# Nanobody design against FlaF

The target was the flagellar biosynthesis regulator FlaF from Alphaproteobacteria.

Target sequence: MYQLSYAEHLADNPKDSRDRERLALEHAVGLLQKAEVAGARSKESVEALGFVGKLWNAFIQDLVDPENDLSDVLRADLLSIGLWIIKEAALIRSGQSQNFRGVIEICSMIRDRLK

Starting nanobody, numbered sequentially along the chain: QVQLQESGGGLVQPGGSLRLSCAASGFTENFHAQYWVRQAPEKGLEWVSTIDGDTNTTYYKDSVKGRFTVSRDNAKNTLYLQMNSLKPEDAAQYYCAKFDFGSPSSSYDSSLKTYRGQGTQVTVSS

Folding the sequences together gives this model.
């Protein structure tokens, strides 16, 4: 089980914080790629969408924390992205979407911006 | 064509209230999250509030929490910001913004855009 401590990475060490977030997104992308191949009703899909949902819920909590030192516009954009990802994951879980590609592309884009 | 139009700004005394509106048109409306940002003279943009119009979940910057209320009328495609107990530090140009995720058939990297309107001025003076 992968766990990420967001309280530890908000200190005066932004590089360590970004490395942890980047690695979590890398893991999410790997799970999502396997789920895309296996299909929306697969066990791989359940695992990938569960991890992605937990990850982005944690990111959202960090983004709204008043001690977060990211720029306000970036926080607003990342918050909107996180809400979209959580909704899209739920639609895939319910059979209303098969858009693994969209979730993979956005997670990959954010991962790459973190380094 | 995509448009956002803010209105409702003006001059108020400290402690006063204003209600801002943002009419949206031209979006592919499969996601309804929008947000407010503001910019005071010689300062960067400051996030104020976000709403997920589908769930009505709201988020606020701590400095406005309890004083500002964001809401959305999905039928009118209009975002609102009710601002109460206004302070001099709230004086700014207020913009509504929407992040557009584009079509599923296009690259999200090239189609991801933040749209903002022209803004509406809020002035707070004693």
């Amino acid at each position: 089980m992968y766990q990420l401590s967001y309280a530890e990475h908000l200190a005066d060490n932004p590089k360590d914080s970004r490395d942890r977030e980047r690695l979590a997104l890398e893991h999410a992308v790997g799970l999502l790629q396997k789920a895309e191949v296996a299909g929306a009703r697969s066990k791989e899909s359940v695992e990938a969408l569960g991890f992605v949902g937990k990850l982005w819920n944690a990111f959202i909590q960090d983004l709204v924390d008043p001690e977060n030192d990211l720029s306000d516009v970036l926080r607003a954009d990342l918050l909107s992205i996180g809400l979209w990802i959580i909704k899209e994951a739920a639609l895939i879980r319910s059979g209303q979407s098969q858009n693994f590609r969209g979730v993979i592309e956005i997670c990959s884009m954010i991962r790459d911006r973190l380094k | 064509q995509v448009q956002l139009q803010e209105s409702g700004g003006g001059l108020v005394q400290p402690g006063g209230s204003l209600r801002l509106s943002c009419a949206a048109s031209g979006f592919t409306e499969n996601f309804h999250a929008q947000y407010w940002v503001r910019q005071a003279p010689e300062k960067g943009l400051e996030w104020v509030s976000t709403i997920d119009g589908d769930t009505n979940t709201t988020y606020y910057k701590d400095s406005v929490k309890g004083r500002f209320t964001v809401s959305r009328d999905n039928a009118k495609n209009t975002l609102y910001l009710q601002m109460n107990s206004l302070k001099p530090e709230d004086a700014a140009q207020y913009y509504c913004a929407k992040f557009d995720f584009g079509s599923p058939s296009s690259s999200y990297d090239s189609s991801l855009k933040t749209y903002r309107g022209q803004g509406t001025q809020v002035t707070v003076s004693s």

All structures and binding changes described here were predicted by computation, and none was observed experimentally.

Trial 1. E29F+H32D gave a predicted loss against the starting design. In the binder's CDR1, position 29 made no lasting contact before or after, and the new D32 only grazed target W84. The damage appeared between them: binder N30 lost its backbone hydrogen bond to target K87, and binder F31 left target L83 and W84. Residues outside the interface may therefore have helped to position this loop.

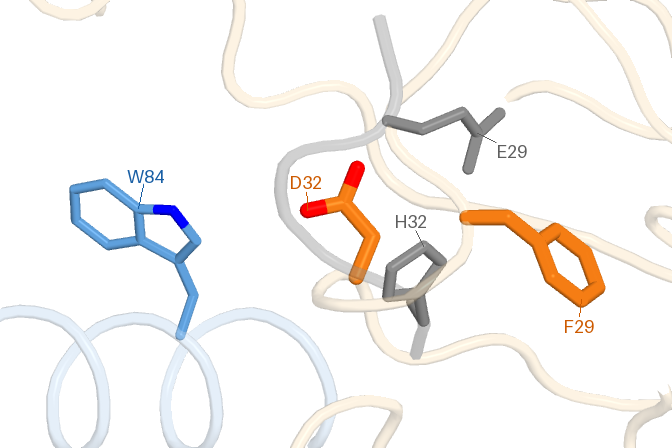
Close-up of E29F+H32D near target W84, with old side chains in gray, new ones in orange and target residues in blue. Each close-up shows one of several predicted models, with close polar atoms joined by dashes; the text follows the consensus of the predictions, so the two can differ.

Trial 2. With Y35F+Y108I, the modelled interface deteriorated sharply. Binder F35 still rested against target A76 but lacked the hydroxyl that had bonded to target D77. In CDR3, Y108 had lain against target W84, G102 and I106, with a hydrogen bond to N99 and a backbone hydrogen bond to E105. Isoleucine kept none of this, and the binder shifted on the target. Either mutation could have been responsible.

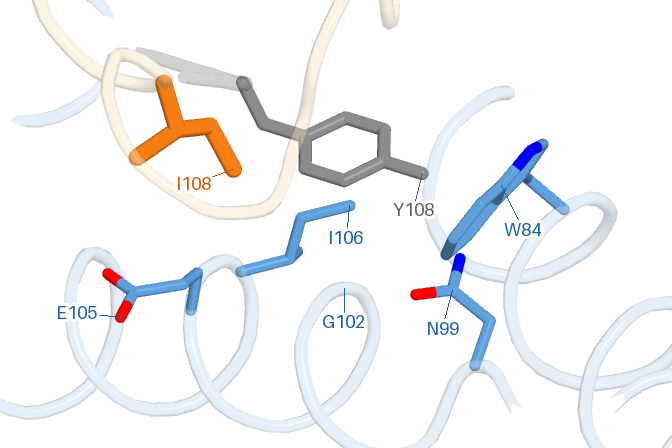
Binder Y108I with target W84, N99, G102, E105 and I106.

Trial 3. F31L+F101S produced a large predicted loss. Binder F31 had covered target L83, W84 and K87, whereas leucine found no stable partner. In CDR3, F101 had spanned target I81, W84 and I106, of which serine reached only W84. The binder moved, and new contacts from its H32 and A33 apparently could not replace aromatic rings on this largely hydrophobic surface.

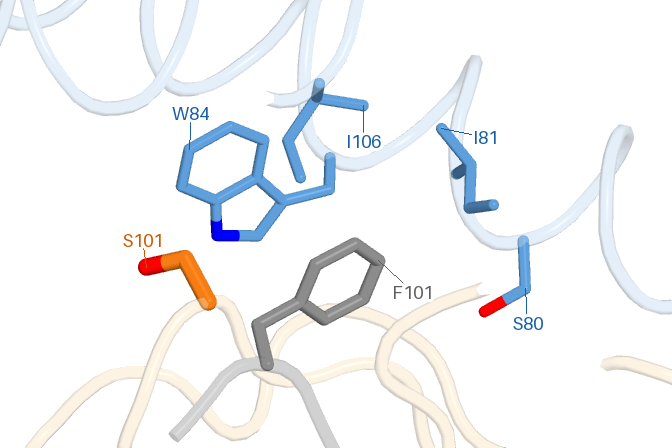
Binder F101S beside target S80, I81, W84 and I106.

Trial 4. The modelled interface deteriorated with Y35R+F99L. Binder R35 looked well matched, forming a salt bridge with target D77 and hydrogen bonds to target S80 and the A76 backbone. In CDR3, L99 touched target S80 and I81, where phenylalanine had touched D77 and I81. However, the hydrogen bonds from binder T114 to target D77 and from binder Y108 to target N99 disappeared, perhaps outweighing what arginine added.

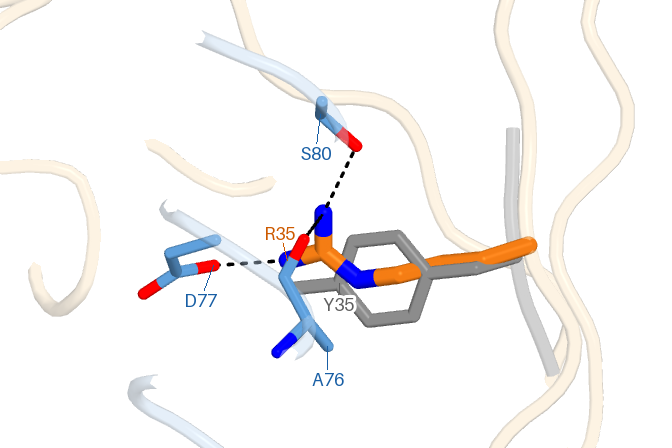
Binder Y35R with target A76, D77 and S80.

Trial 5. D52W+F101I led to a large predicted loss. In CDR2, D52 had only brushed target L83, while binder F101 had sat against target I81, W84 and I106. The variant could not be placed reliably, so its contacts were unknown. Crowding by tryptophan and removal of the ring at 101 were both plausible causes.

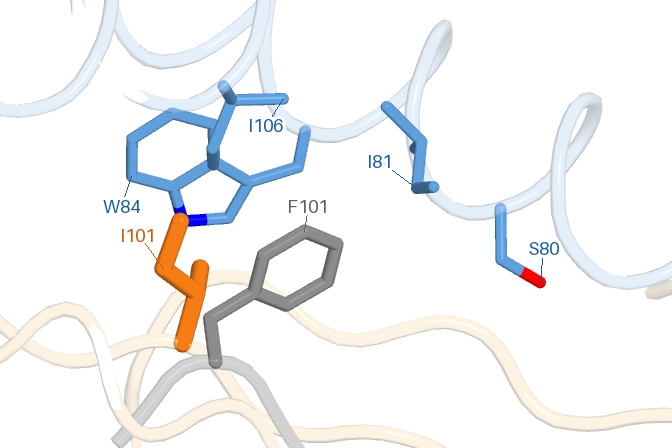
Binder F101I, overlaid on the earlier design's pose, with target S80, I81, W84 and I106.

Trial 6. After D54T+S106D, the modelled interface deteriorated severely. Threonine removed the CDR2 charge that had paired with target K87. Binder S106 had been at the edge of target E105, so an aspartate there may have brought like charges together. Neither explanation could be checked, because the variant's position on the target was uncertain.

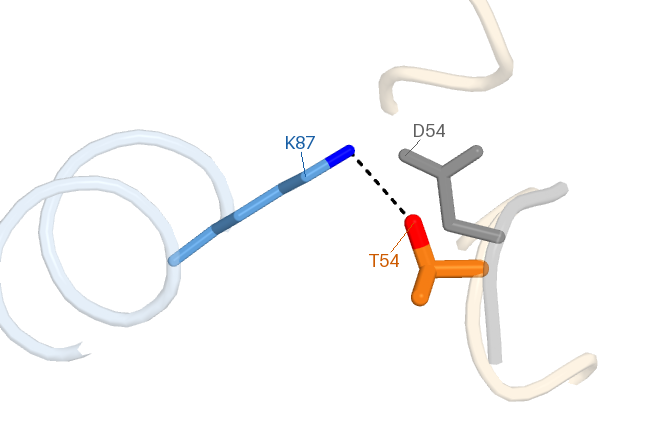
Binder D54T next to target K87.

Trial 7. F31D+F99L brought a large predicted loss. Binder L99 retained phenylalanine's contacts with target D77 and I81. Binder D31 gave up the ring's hydrophobic contacts for a salt bridge to target K87, while that lysine lost its bonds to binder N30 and D54. The new charge pair thus seemed merely to replace an existing one, at the expense of covering target L83 and W84.

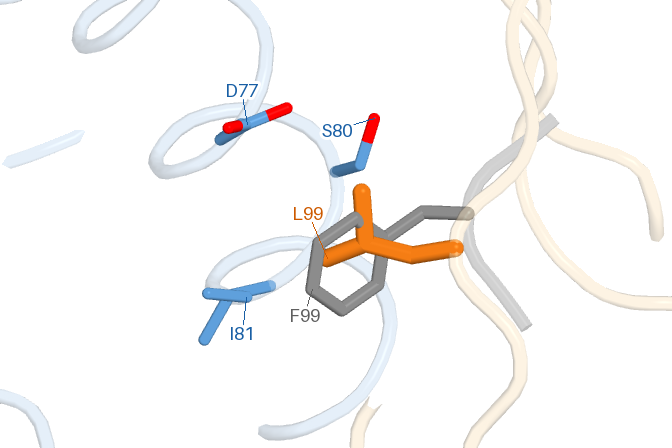
Binder F99L with target D77, S80 and I81.

Trial 8. For Y59M+F101Y, the predicted loss was large. In CDR2, Y59 had occupied a hydrophobic patch formed by target I60, V64, L79 and L83. Flexible methionine may have filled it less well, or the added hydroxyl at binder position 101 may have been poorly accommodated near target I81, W84 and I106. No dependable arrangement emerged to distinguish these possibilities.

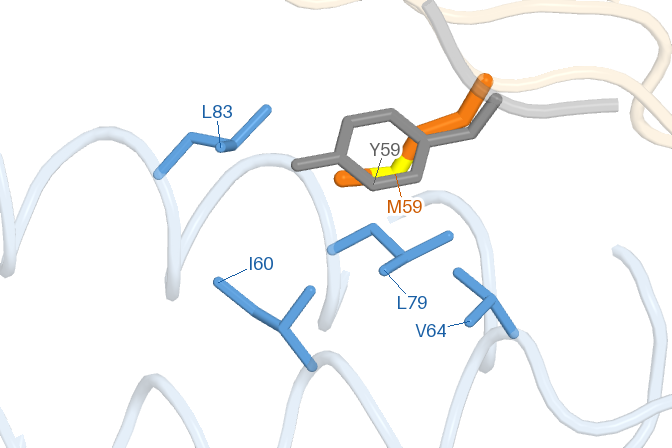
Binder Y59M among target I60, V64, L79 and L83.

Trial 9. F31V+F99V made the modelled interface deteriorate. Binder V31, probably too short, held none of the contacts with target L83, W84 and K87. Binder V99 stayed against target D77 and exchanged I81 for S80. Elsewhere, binder N30 lost its bond to target K87, and binder Y108 came away from target N99 and G102.

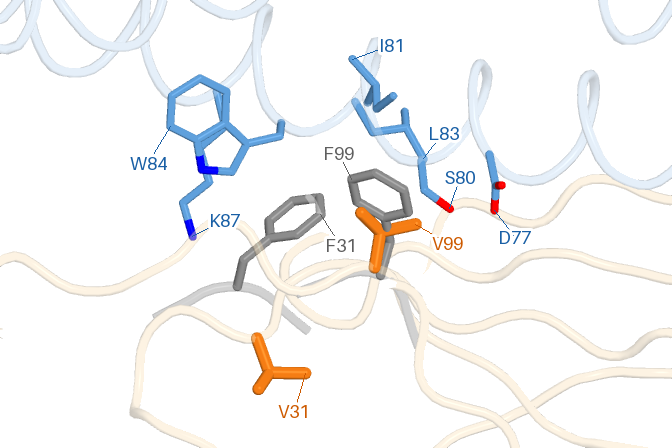
Binder F31V+F99V with target D77, S80, I81, L83, W84 and K87.

Trial 10. The modelled interface deteriorated greatly with D54L+F101Y. Leucine could not preserve the salt bridge between binder D54 and target K87, and tyrosine again added a polar group to a ring that had faced hydrophobic residues. The variant had no trustworthy placement, leaving each mutation's share unclear.

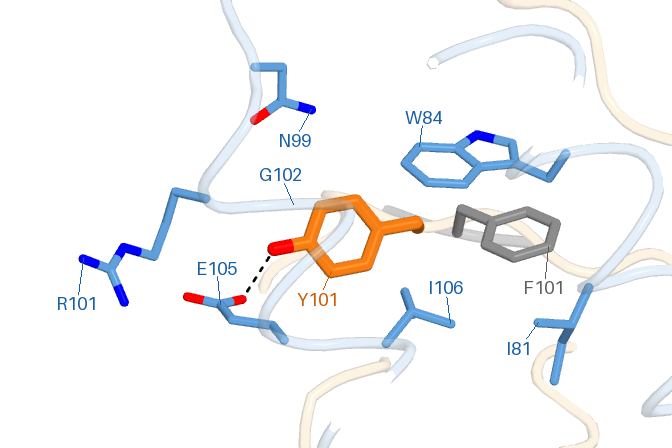
Binder F101Y with target I81, W84, N99, R101, G102, E105 and I106.

Trial 11. F99V+L112I gave a predicted gain and replaced the starting design as the running best. In CDR3, L112 had touched only target M109, whereas isoleucine also reached I81 and I106. Binder V99 again traded target I81 for S80, and binder T114 settled against target D77. Broader hydrophobic contact may have outweighed the loss of binder Y108's hydrogen bonds to target N99 and E105. The mutations may also have been complementary, with I112 taking over the contact that V99 vacated, but neither was tested alone.

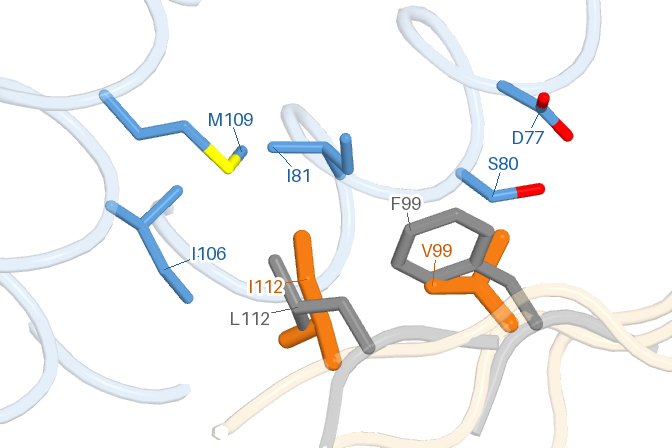
Binder F99V+L112I with target D77, S80, I81, I106 and M109.

Trial 12. Added to the new running best, F31S+D52G resulted in a predicted loss. Binder G52 skimmed target L83 much as aspartate had. Small, polar S31 left target L83 and W84 and scarcely reached K87, which also lost its hydrogen bond to binder N30. That bond had vanished with every replacement of F31, suggesting that the ring helped hold CDR1 in place.

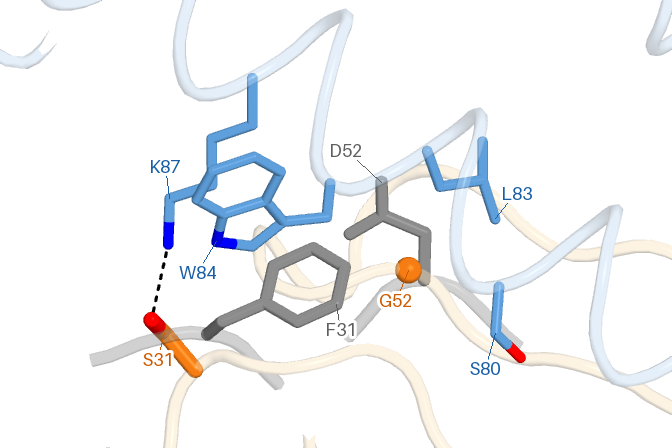
Binder F31S+D52G near target S80, L83, W84 and K87.

Trial 13. With Y59L+P104K, the modelled interface deteriorated. Binder L59 still met target I60, V64, L79 and L83, and CDR3 position 104 had no consistent contact in either form, so local contacts did not explain the result. Farther away, binder W47 gained contact with target V64 and L79, and binder D52 paired with target K87. Meanwhile, binder F31 left target L83 and K87, and binder N30 lost its hydrogen bond, possibly making the exchange unfavorable.

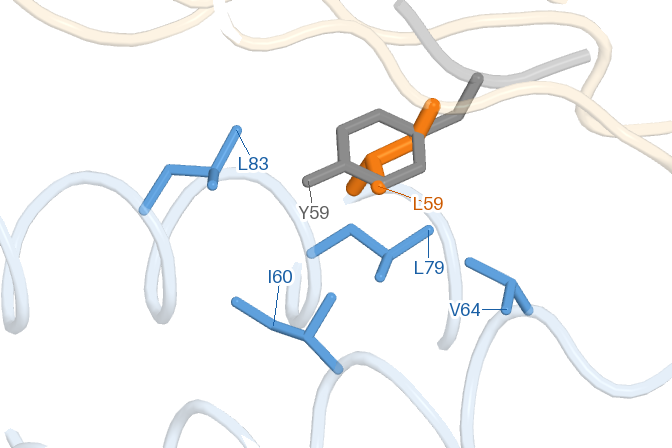
Binder Y59L among target I60, V64, L79 and L83.

Trial 14. With T57I+I112Y, the modelled interface improved, and both mutations entered the running best. CDR2 position 57 had no lasting target contact before or after. Binder Y112 kept target I81 and M109, gave up I106 and formed a hydrogen bond to target R113, while binder F31 lost contact with target K87. Tyrosine plausibly suited a hydrophobic patch with a polar edge, although an indirect contribution from T57I could not be excluded.

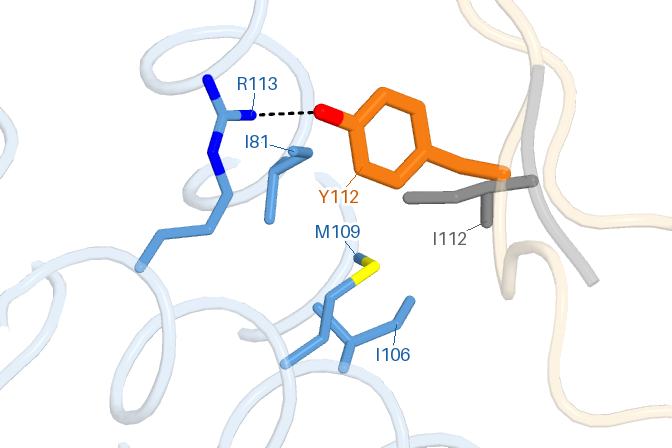
Binder I112Y with target I81, I106, M109 and R113.

Trial 15. Y59D+F101P caused a large predicted loss against the running best. Aspartate put a charge where binder Y59 had faced target I60, V64, L79 and L83. Proline removed the aromatic ring beside target I81, W84 and I106 and may have distorted CDR3. These remained inferences, since the complex could not be modelled with confidence.

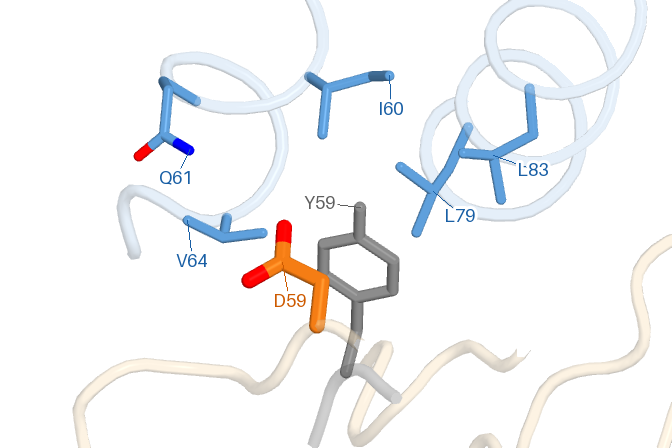
Binder Y59D with target I60, Q61, V64, L79 and L83.

The best design overall came from trial 14 and carried T57I+F99V+L112Y relative to the start. It represented a predicted gain over the starting nanobody, and its interface was modelled with moderate confidence.

Final sequence: QVQLQESGGGLVQPGGSLRLSCAASGFTENFHAQYWVRQAPEKGLEWVSTIDGDTNITYYKDSVKGRFTVSRDNAKNTLYLQMNSLKPEDAAQYYCAKVDFGSPSSSYDSSYKTYRGQGTQVTVSS

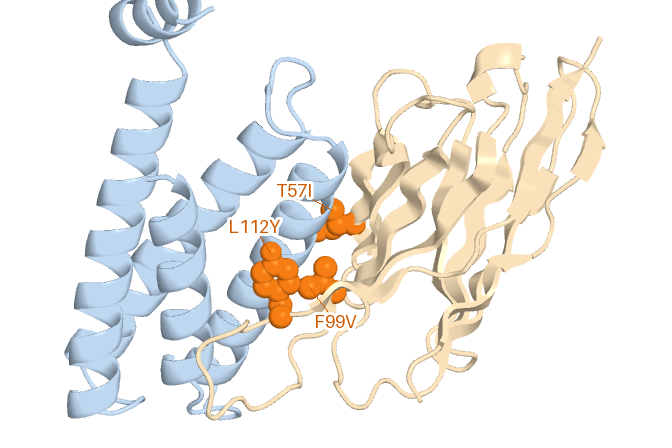
The whole final complex, with the target in pale blue, the binder in pale orange and side chains that differ from the start as orange spheres.

The predictions favored aromatic binder residues over FlaF's hydrophobic helical surface: F31 on target L83 and W84, Y59 on target I60, V64, L79 and L83, and F101 on target I81, W84 and I106. In CDR3, the smaller valine was accommodated at 99, and the best design had a tyrosine at 112 that combined hydrophobic contact with a hydrogen bond to target R113. Framework residues L45 and W47 extended the interface to target D72, V73 and A76.

Around these contacts, the favored designs kept polar partners for the target's charges: binder D54 and a backbone hydrogen bond from N30 for target K87, the hydroxyl-bearing binder Y35 and T114 for target D77, and binder K61 for target D72. The predictions argued against replacing binder F31, Y59 or F101, even with similar residues, against removing the charge at D54, and against adding salt bridges at the cost of established contacts. Because every trial paired mutations, these preferences were best supported at 31, 59 and 101, where varied replacements repeatedly accompanied predicted losses.